Engineer: The target is ferrous iron transport protein A from Calditrichota, possibly just one domain of it, and the binder is a nanobody.

Target sequence: MKKDKPTKILPLSELKPGEEGTISEISDDFDSQDRLMELGLNRGTPVRVIKYAPLGDPMEINIRGYYLSIRKDMARHIRVRRRRRGRHFGN

Starting nanobody: EVQLQASGGGLVQPGGSLRLSCAASGITFGDYSVSWYRQAPGKQREVVATIFSNGILMYQDSVEGRFTISRDMAKNTVYLQMNSLKPEDTAVYFCNADRRRPRRLNYWGQGTQVTVSS

Here is the predicted structure of the unmutated complex.
């Protein structure tokens, strides 16, 4: 019935430290896409931004048991659906 | 013929360090993503760290902050510096090189044993 307002899909590079999301899409032209997907960077995978390096790049994120250091010009090819505020995890 | 030569394993006490090396011949690592895997007895092989061809670094959570993957292009060698070693790091470690284009090429080195024991 009602249209749910779509949760905004945005480049991973636009998430701020502490923000979370789920991977929605990775660009077809993204180098190493197949390898990253084999290693766990798949649609539906939860991600959380840990921090940006002191110069603002690269960004450091956690993905399902992996720590990933990725430059922002690469991270913009990964699309995420941002999680709404107030969501809690019990561990 | 392509060969990946993994070396640097050994026996160390908890808290110790080792540096693994994966030297390649027959290919140059520039276009390859290089991963270190490990396999402990009775467990499935798991990826520990990867340096991707585009510069992305990836670490398993259990080794982040203790292990550092790096590449020396002049020596065509990838390293895994392993610090603060724990008994649970005991495994055979393997290097893997993967290139997606123009066609997928994937190569494995032989294993090198790492044993962390009192």
């Amino acid at each position: 019935m009602k249209k749910d307002k779509p949760t905004k899909i945005l480049p991973l590079s636009e998430l701020k430290p502490g923000e979370e999301g789920t991977i929605s899409e990775i660009s077809d032209d993204f180098d190493s896409q197949d390898r990253l997907m084999e290693l766990g960077l798949n649609r539906g995978t939860p991600v959380r931004v840990i921090k940006y390096a002191p110069l603002g790049d690269p960004m450091e994120i956690n993905i399902r048991g992996y720590y990933l250091s990725i430059r922002k010009d690469m991270a913009r090819h990964i699309r995420v659906r941002r999680r709404r505020r107030g969501r809690h995890f019990g561990n | 013929e392509v060969q990946l030569q993994a070396s640097g394993g050994g026996l160390v006490q908890p808290g110790g360090s080792l540096r693994l090396s994966c030297a390649a011949s027959g290919i140059t690592f520039g276009d390859y993503s290089v991963s270190w895997y490990r396999q402990a007895p009775g467990k499935q092989r798991e990826v520990v760290a990867t340096i991707f061809s585009n510069g992305i670094l990836m670490y398993q959570d259990s080794v982040e902050g203790r292990f550092t993957i790096s590449r020396d292009m002049a020596k065509n060698t990838v390293y895994l510096q392993m610090n603060s070693l724990k008994p649970e790091d005991t495994a055979v470690y393997f290097c893997n090189a993967d290139r997606r284009r123009p066609r997928r090429l994937n190569y494995w080195g032989q294993g090198t044993q790492v044993t962390v024991s009192s």

Where is the site?

Analyst: It spans a target helix bearing Arg35 and Leu39, nearby loops, and a strand running through Tyr67 and Ser69. Numbering is sequential along each chain, with no antibody scheme. Every structure and binding change here comes from computer prediction, not the lab.

Engineer: The first trial changes the binder's Val34 to Thr in CDR1. Better, worse or equivalent?

Analyst: Worse, by prediction. Val34 has no steady contact with the target, and with Thr the model cannot place the binder confidently. Contacts don't explain this, though a polar group may disturb the nanobody's own packing.

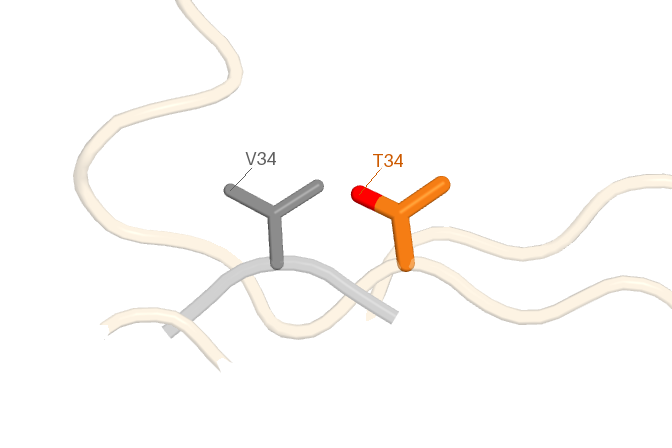
Val34 to Thr, with no target residue near enough to draw; close-ups show old side chains in gray, new ones in orange and target residues in blue. Each close-up shows one of several predicted models, with close polar atoms joined by dashes; only those that persist from model to model count as bonds in the text.

Engineer: Does Tyr59 to Trp, in CDR2, weaken or strengthen binding?

Analyst: It greatly strengthens predicted binding. Tyr59 offers only a backbone-to-backbone hydrogen bond with the target's Tyr67. Trp keeps that and also packs against the target's Glu60, Tyr67 and Ser69, probably because its larger ring reaches across the strand surface. This becomes the running best.

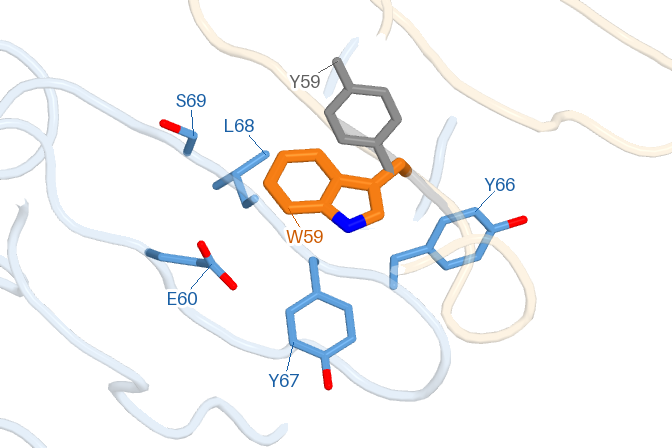
Tyr59 to Trp, with the target's Glu60, Tyr67 and Ser69.

Engineer: Which way does affinity move with Ile56 to Trp in CDR2, plus Arg104 to Glu in CDR3?

Analyst: Sharply downward, the model predicts. Trp keeps most of Ile56's hydrophobic partners but trades the target's Phe30 for Ser32. Glu104 makes no steady contact, so the salt bridge to the target's Glu38 goes. Crowding or the charge reversal could be responsible, and the trial cannot separate them. Both are dropped.

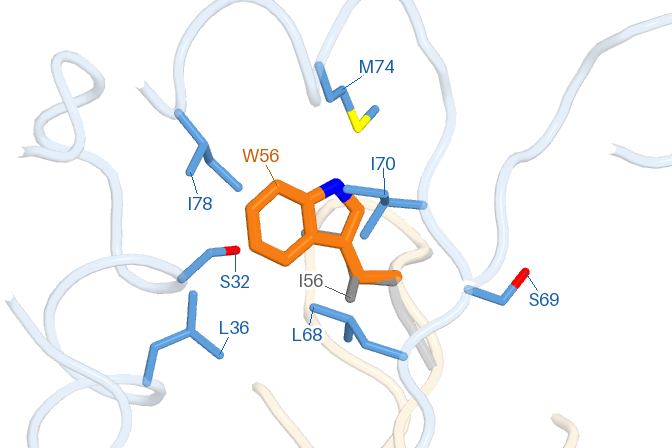
Ile56 to Trp, with the target's Ser32, Leu36, Leu68, Ile70 and Met74.

Engineer: How do you rate Ser33 to Asn, in CDR1?

Analyst: Harmful, most likely. Either side chain only grazes the target's Ser32 and Arg35. Elsewhere, the binder's Ser53 loses its hydrogen bond to the target's Ser32, and contacts with the target's Leu36 and Glu38 lapse, so the effect may be indirect. Ser stays.

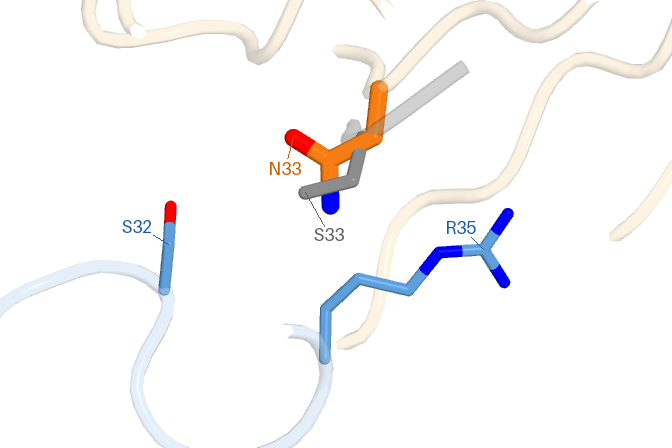
Ser33 to Asn, with the target's Ser32 and Arg35.

Engineer: Is Ser35 to Pro in CDR1, with Thr50 to Val in CDR2, bad news for binding?

Analyst: No, the prediction is about neutral. Pro cannot make Ser35's hydrogen bond to the target's Arg35, and Val only brushes the target's Leu39, where Thr packed. A salt bridge gained between the binder's Asp98 and the target's Arg35 may compensate. Neither substitution is kept.

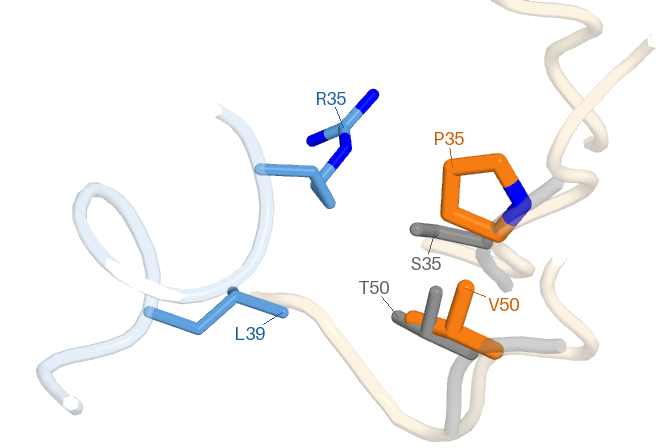
Ser35 to Pro and Thr50 to Val, with the target's Arg35 and Leu39.

Engineer: Evaluate Trp59 to Phe against the running best.

Analyst: A far worse binder, as modelled. The backbone bond to the target's Tyr67 survives, but the packing on its Glu60, Tyr67 and Ser69 disappears. Phe resembles the original Tyr here, suggesting that a single ring is too small to cover this surface. Trp stays.

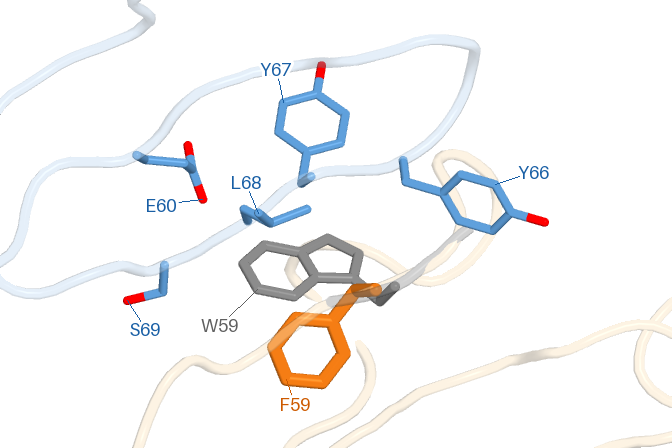
Trp59 to Phe, with the target's Glu60, Tyr67 and Ser69.

Engineer: Does Phe52 to Leu, in CDR2, strengthen or weaken binding?

Analyst: Neither; predicted binding is roughly steady. Phe52 lies against the target's Ser32, Arg35, Leu36 and Leu39. Leu reaches all but Leu39, although CDR3 loses some contact with the same helix. An aromatic ring seems dispensable here, but Phe remains in the running best.

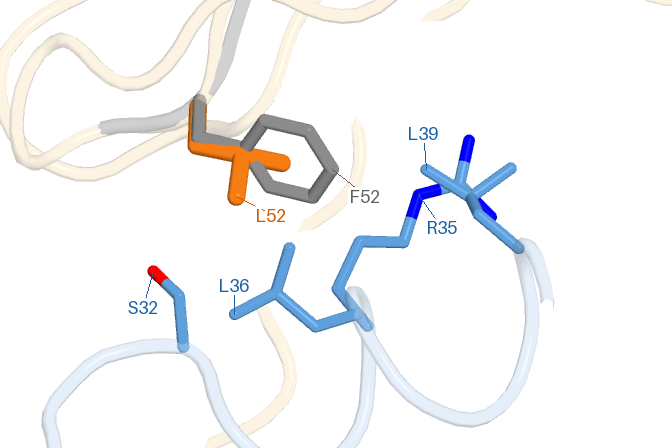
Phe52 to Leu, with the target's Ser32, Arg35, Leu36 and Leu39.

Engineer: Predict how Asn54 to Glu, also in CDR2, shifts affinity.

Analyst: Upward; affinity likely rises. Asn54 hydrogen-bonds to the backbone of the target's Asp31 and packs on its Met74. Glu keeps both and adds bonds to the target's Ser32, through backbone and side chain, and a backbone bond to its Arg71. The extra hydrogen bonding apparently outweighs having a negative charge near Asp31. Glu54 joins the running best.

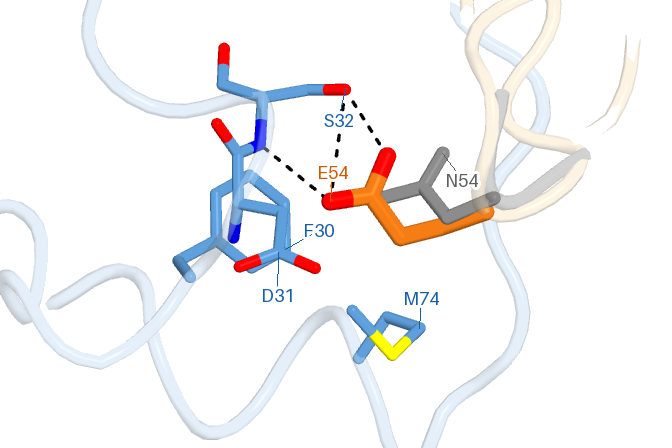
Asn54 to Glu, with the target's Phe30, Asp31, Ser32 and Met74.

Engineer: Rate Phe52 to Tyr as a modification.

Analyst: Neutral, most likely. Tyr still rests on the target's Arg35 and Leu39 but leaves Ser32 and Leu36. That arginine changes partners, losing hydrogen bonds from the binder's Ser35 and Tyr37 while gaining one from Ser33 and a salt bridge from Glu54. The exchanges may cancel, and Phe stays.

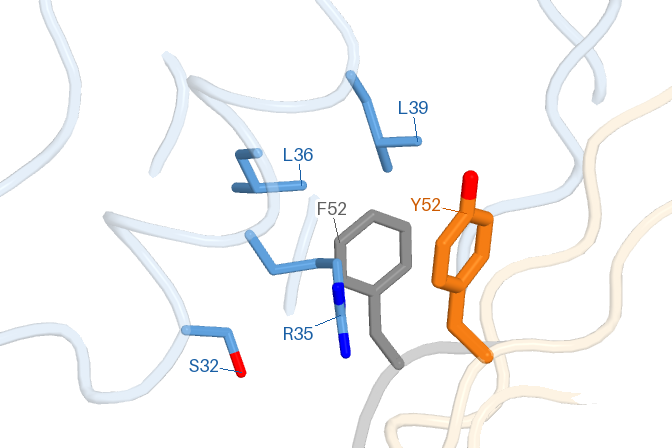
Phe52 to Tyr, with the target's Ser32, Arg35, Leu36 and Leu39.

Engineer: Does Ser35 to Ile spell trouble for binding?

Analyst: Yes, predicted binding suffers. Ile packs against the target's Arg35 in place of a hydrogen bond, and the binder's Asn96 loses its bond to that arginine too. The earlier design with Pro also lacked Ser35's bond yet held steady, so Ile's branched bulk is the likelier problem. It is not kept.

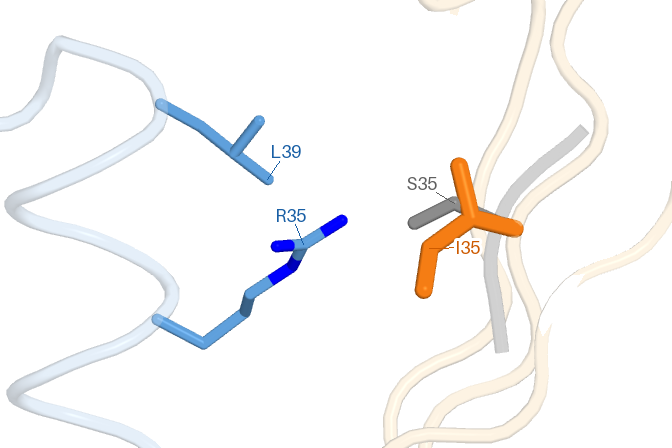
Ser35 to Ile, with the target's Arg35 and Leu39.

Engineer: Phe52 to Thr, together with Asn96 to Gln in CDR3: better, worse or equivalent?

Analyst: A worse binder, by prediction. Thr touches the target's Arg35 and Leu39 but not Ser32 or Leu36, and Gln gives up Asn96's hydrogen bond to Arg35. Tyr52 lost the same packing harmlessly, so that loss alone is a poor explanation. Either substitution could be at fault, and both are discarded.

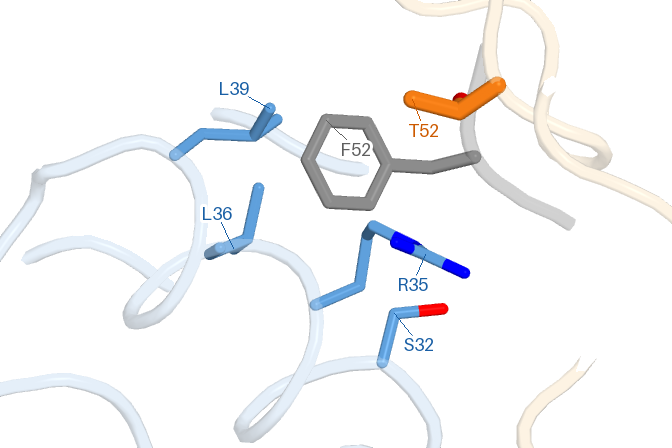
Phe52 to Thr, with the target's Ser32, Arg35, Leu36 and Leu39.

Engineer: Is binding weaker or stronger with Leu57 to Ile in CDR2 and Arg101 to Ser in CDR3?

Analyst: It is expected to weaken. Ile keeps Leu57's backbone bond with the target's Ser69 but no longer packs on it. The short Ser101 loses Arg's hydrogen bond to the backbone of the target's Asp28. Either loss might matter, and the running best is unchanged.

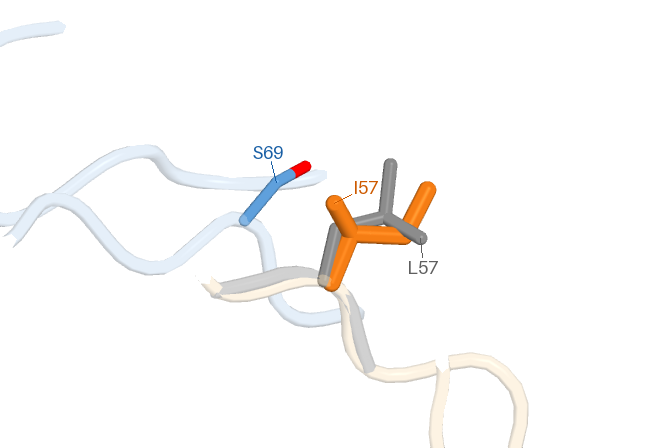
Leu57 to Ile, with the target's Ser69.

Engineer: Where does affinity go with Asp98 to Tyr and Arg104 to Lys, both in CDR3?

Analyst: Up, according to the prediction. Asp98 only packs on the target's Arg35, whereas Tyr also packs on its Asp34 and hydrogen-bonds to it. Arg104 sits near the like charge of Arg35, whereas Lys forms a salt bridge with Asp34. The binder's Arg100 gains a salt bridge to the target's Asp28, while its Ser35 and Tyr37 lose their bonds to Arg35. CDR3 seems better matched to this acidic patch, though neither substitution can take sole credit. Both enter the running best.

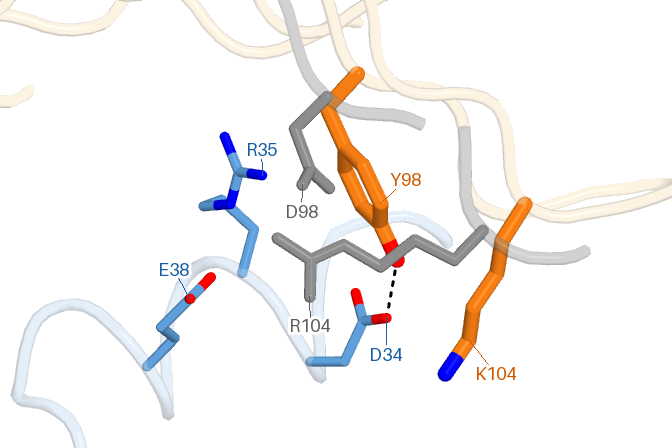
Asp98 to Tyr and Arg104 to Lys, with the target's Asp34, Arg35 and Glu38.

Engineer: What is your rating for Met58 to Leu, in CDR2?

Analyst: Probably neutral for binding, as computed. Met58 sits against the target's Leu39, Leu41, Tyr66 and Leu68. Leu misses only Leu41 and presumably suits this hydrophobic patch about as well. Met stays.

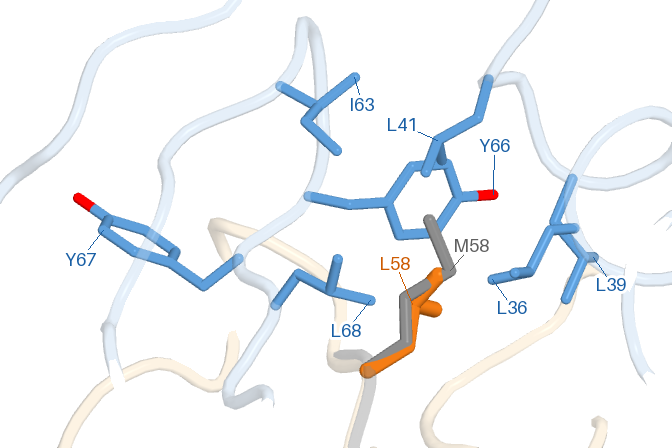
Met58 to Leu, with the target's Leu39, Leu41, Tyr66 and Leu68.

Engineer: And is Met58 to Lys bad news?

Analyst: Yes, predicted binding falls steeply. Lys still touches the target's Tyr66 and Leu68 but loses Leu39 and Leu41. The binder shifts position, and its framework Val47 comes away from the target's Leu39 and Tyr66. Burying a charge among these hydrophobic side chains is probably costly. Met stays again.

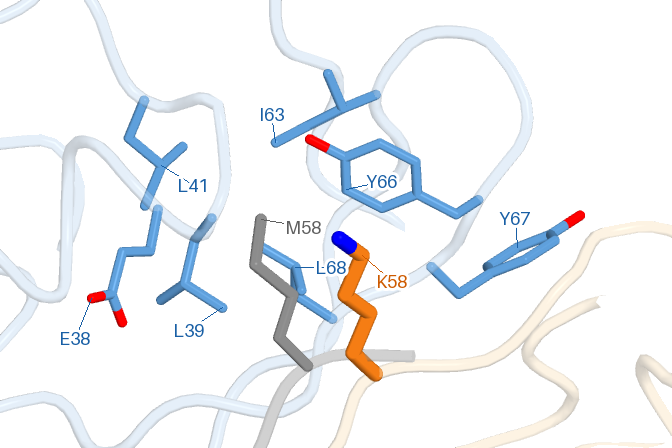
Met58 to Lys, with the target's Leu39, Leu41, Tyr66 and Leu68.

Engineer: Evaluate Ser33 to Asn on the current running best.

Analyst: A worse binder in the prediction, as before. Ser only skims the target's Ser32, while Asn now hydrogen-bonds to it, so the contacts don't explain the drop. An added bond is no guarantee of improvement, and Ser stays.

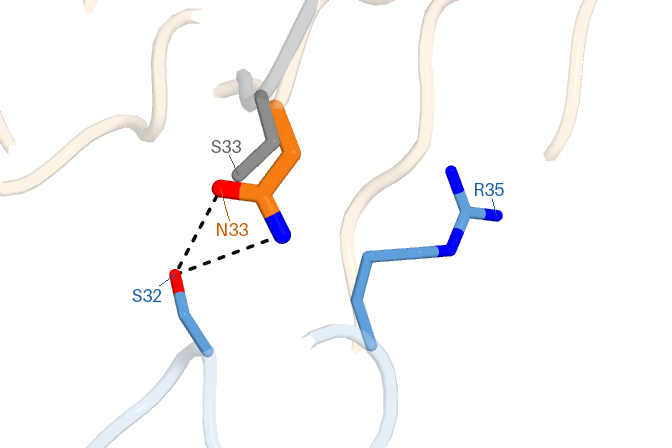
Ser33 to Asn, with the target's Ser32 and Arg35.

Engineer: Which design is best overall?

Analyst: The one carrying Asn54 to Glu, Tyr59 to Trp, Asp98 to Tyr and Arg104 to Lys. It is predicted to bind far better than the start, with a confidently modelled interface.

Final nanobody: EVQLQASGGGLVQPGGSLRLSCAASGITFGDYSVSWYRQAPGKQREVVATIFSEGILMWQDSVEGRFTISRDMAKNTVYLQMNSLKPEDTAVYFCNAYRRRPRKLNYWGQGTQVTVSS

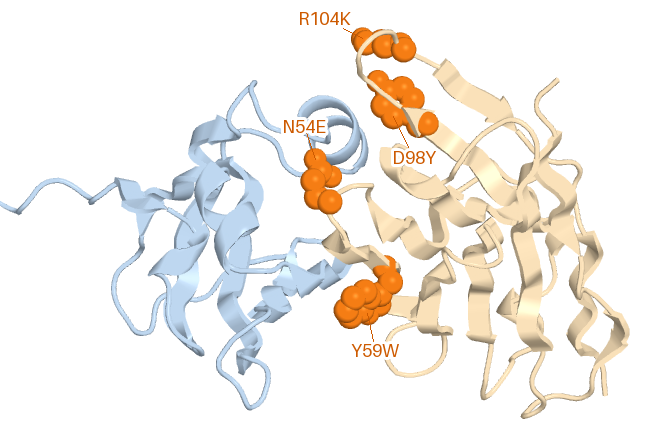
The final complex, with the target in pale blue, the binder in pale orange and side chains that differ from the start as orange spheres.

Engineer: So what does this target want from a binder?

Analyst: The predictions favor a CDR2 that pairs with the target's strand through the backbones of binder residues 57 and 59, with Trp59 covering the surface beside it. They favor Met or Leu at binder position 58 for the hydrophobic patch, next to Ile56, and a sizeable, largely nonpolar residue at 52 against the helix, where Phe, Leu and Tyr fare alike.

Around that core, they favor Glu54 hydrogen-bonding to the target's Asp31 and Ser32, and the pairing of Tyr98 and Lys104 at the target's Asp34. In the best design, the binder's Arg100 and Arg101 also meet the acidic loop, and Asn96 bonds to the target's Arg35.

The clearest things to avoid in the binder are Lys at 58 and a single ring at 59, followed by Asn at 33, Thr at 34 and Ile at 35. Trp56 with Glu104, Thr52 with Gln96, and Ile57 with Ser101 are disfavored as pairs, with the individual effects unresolved.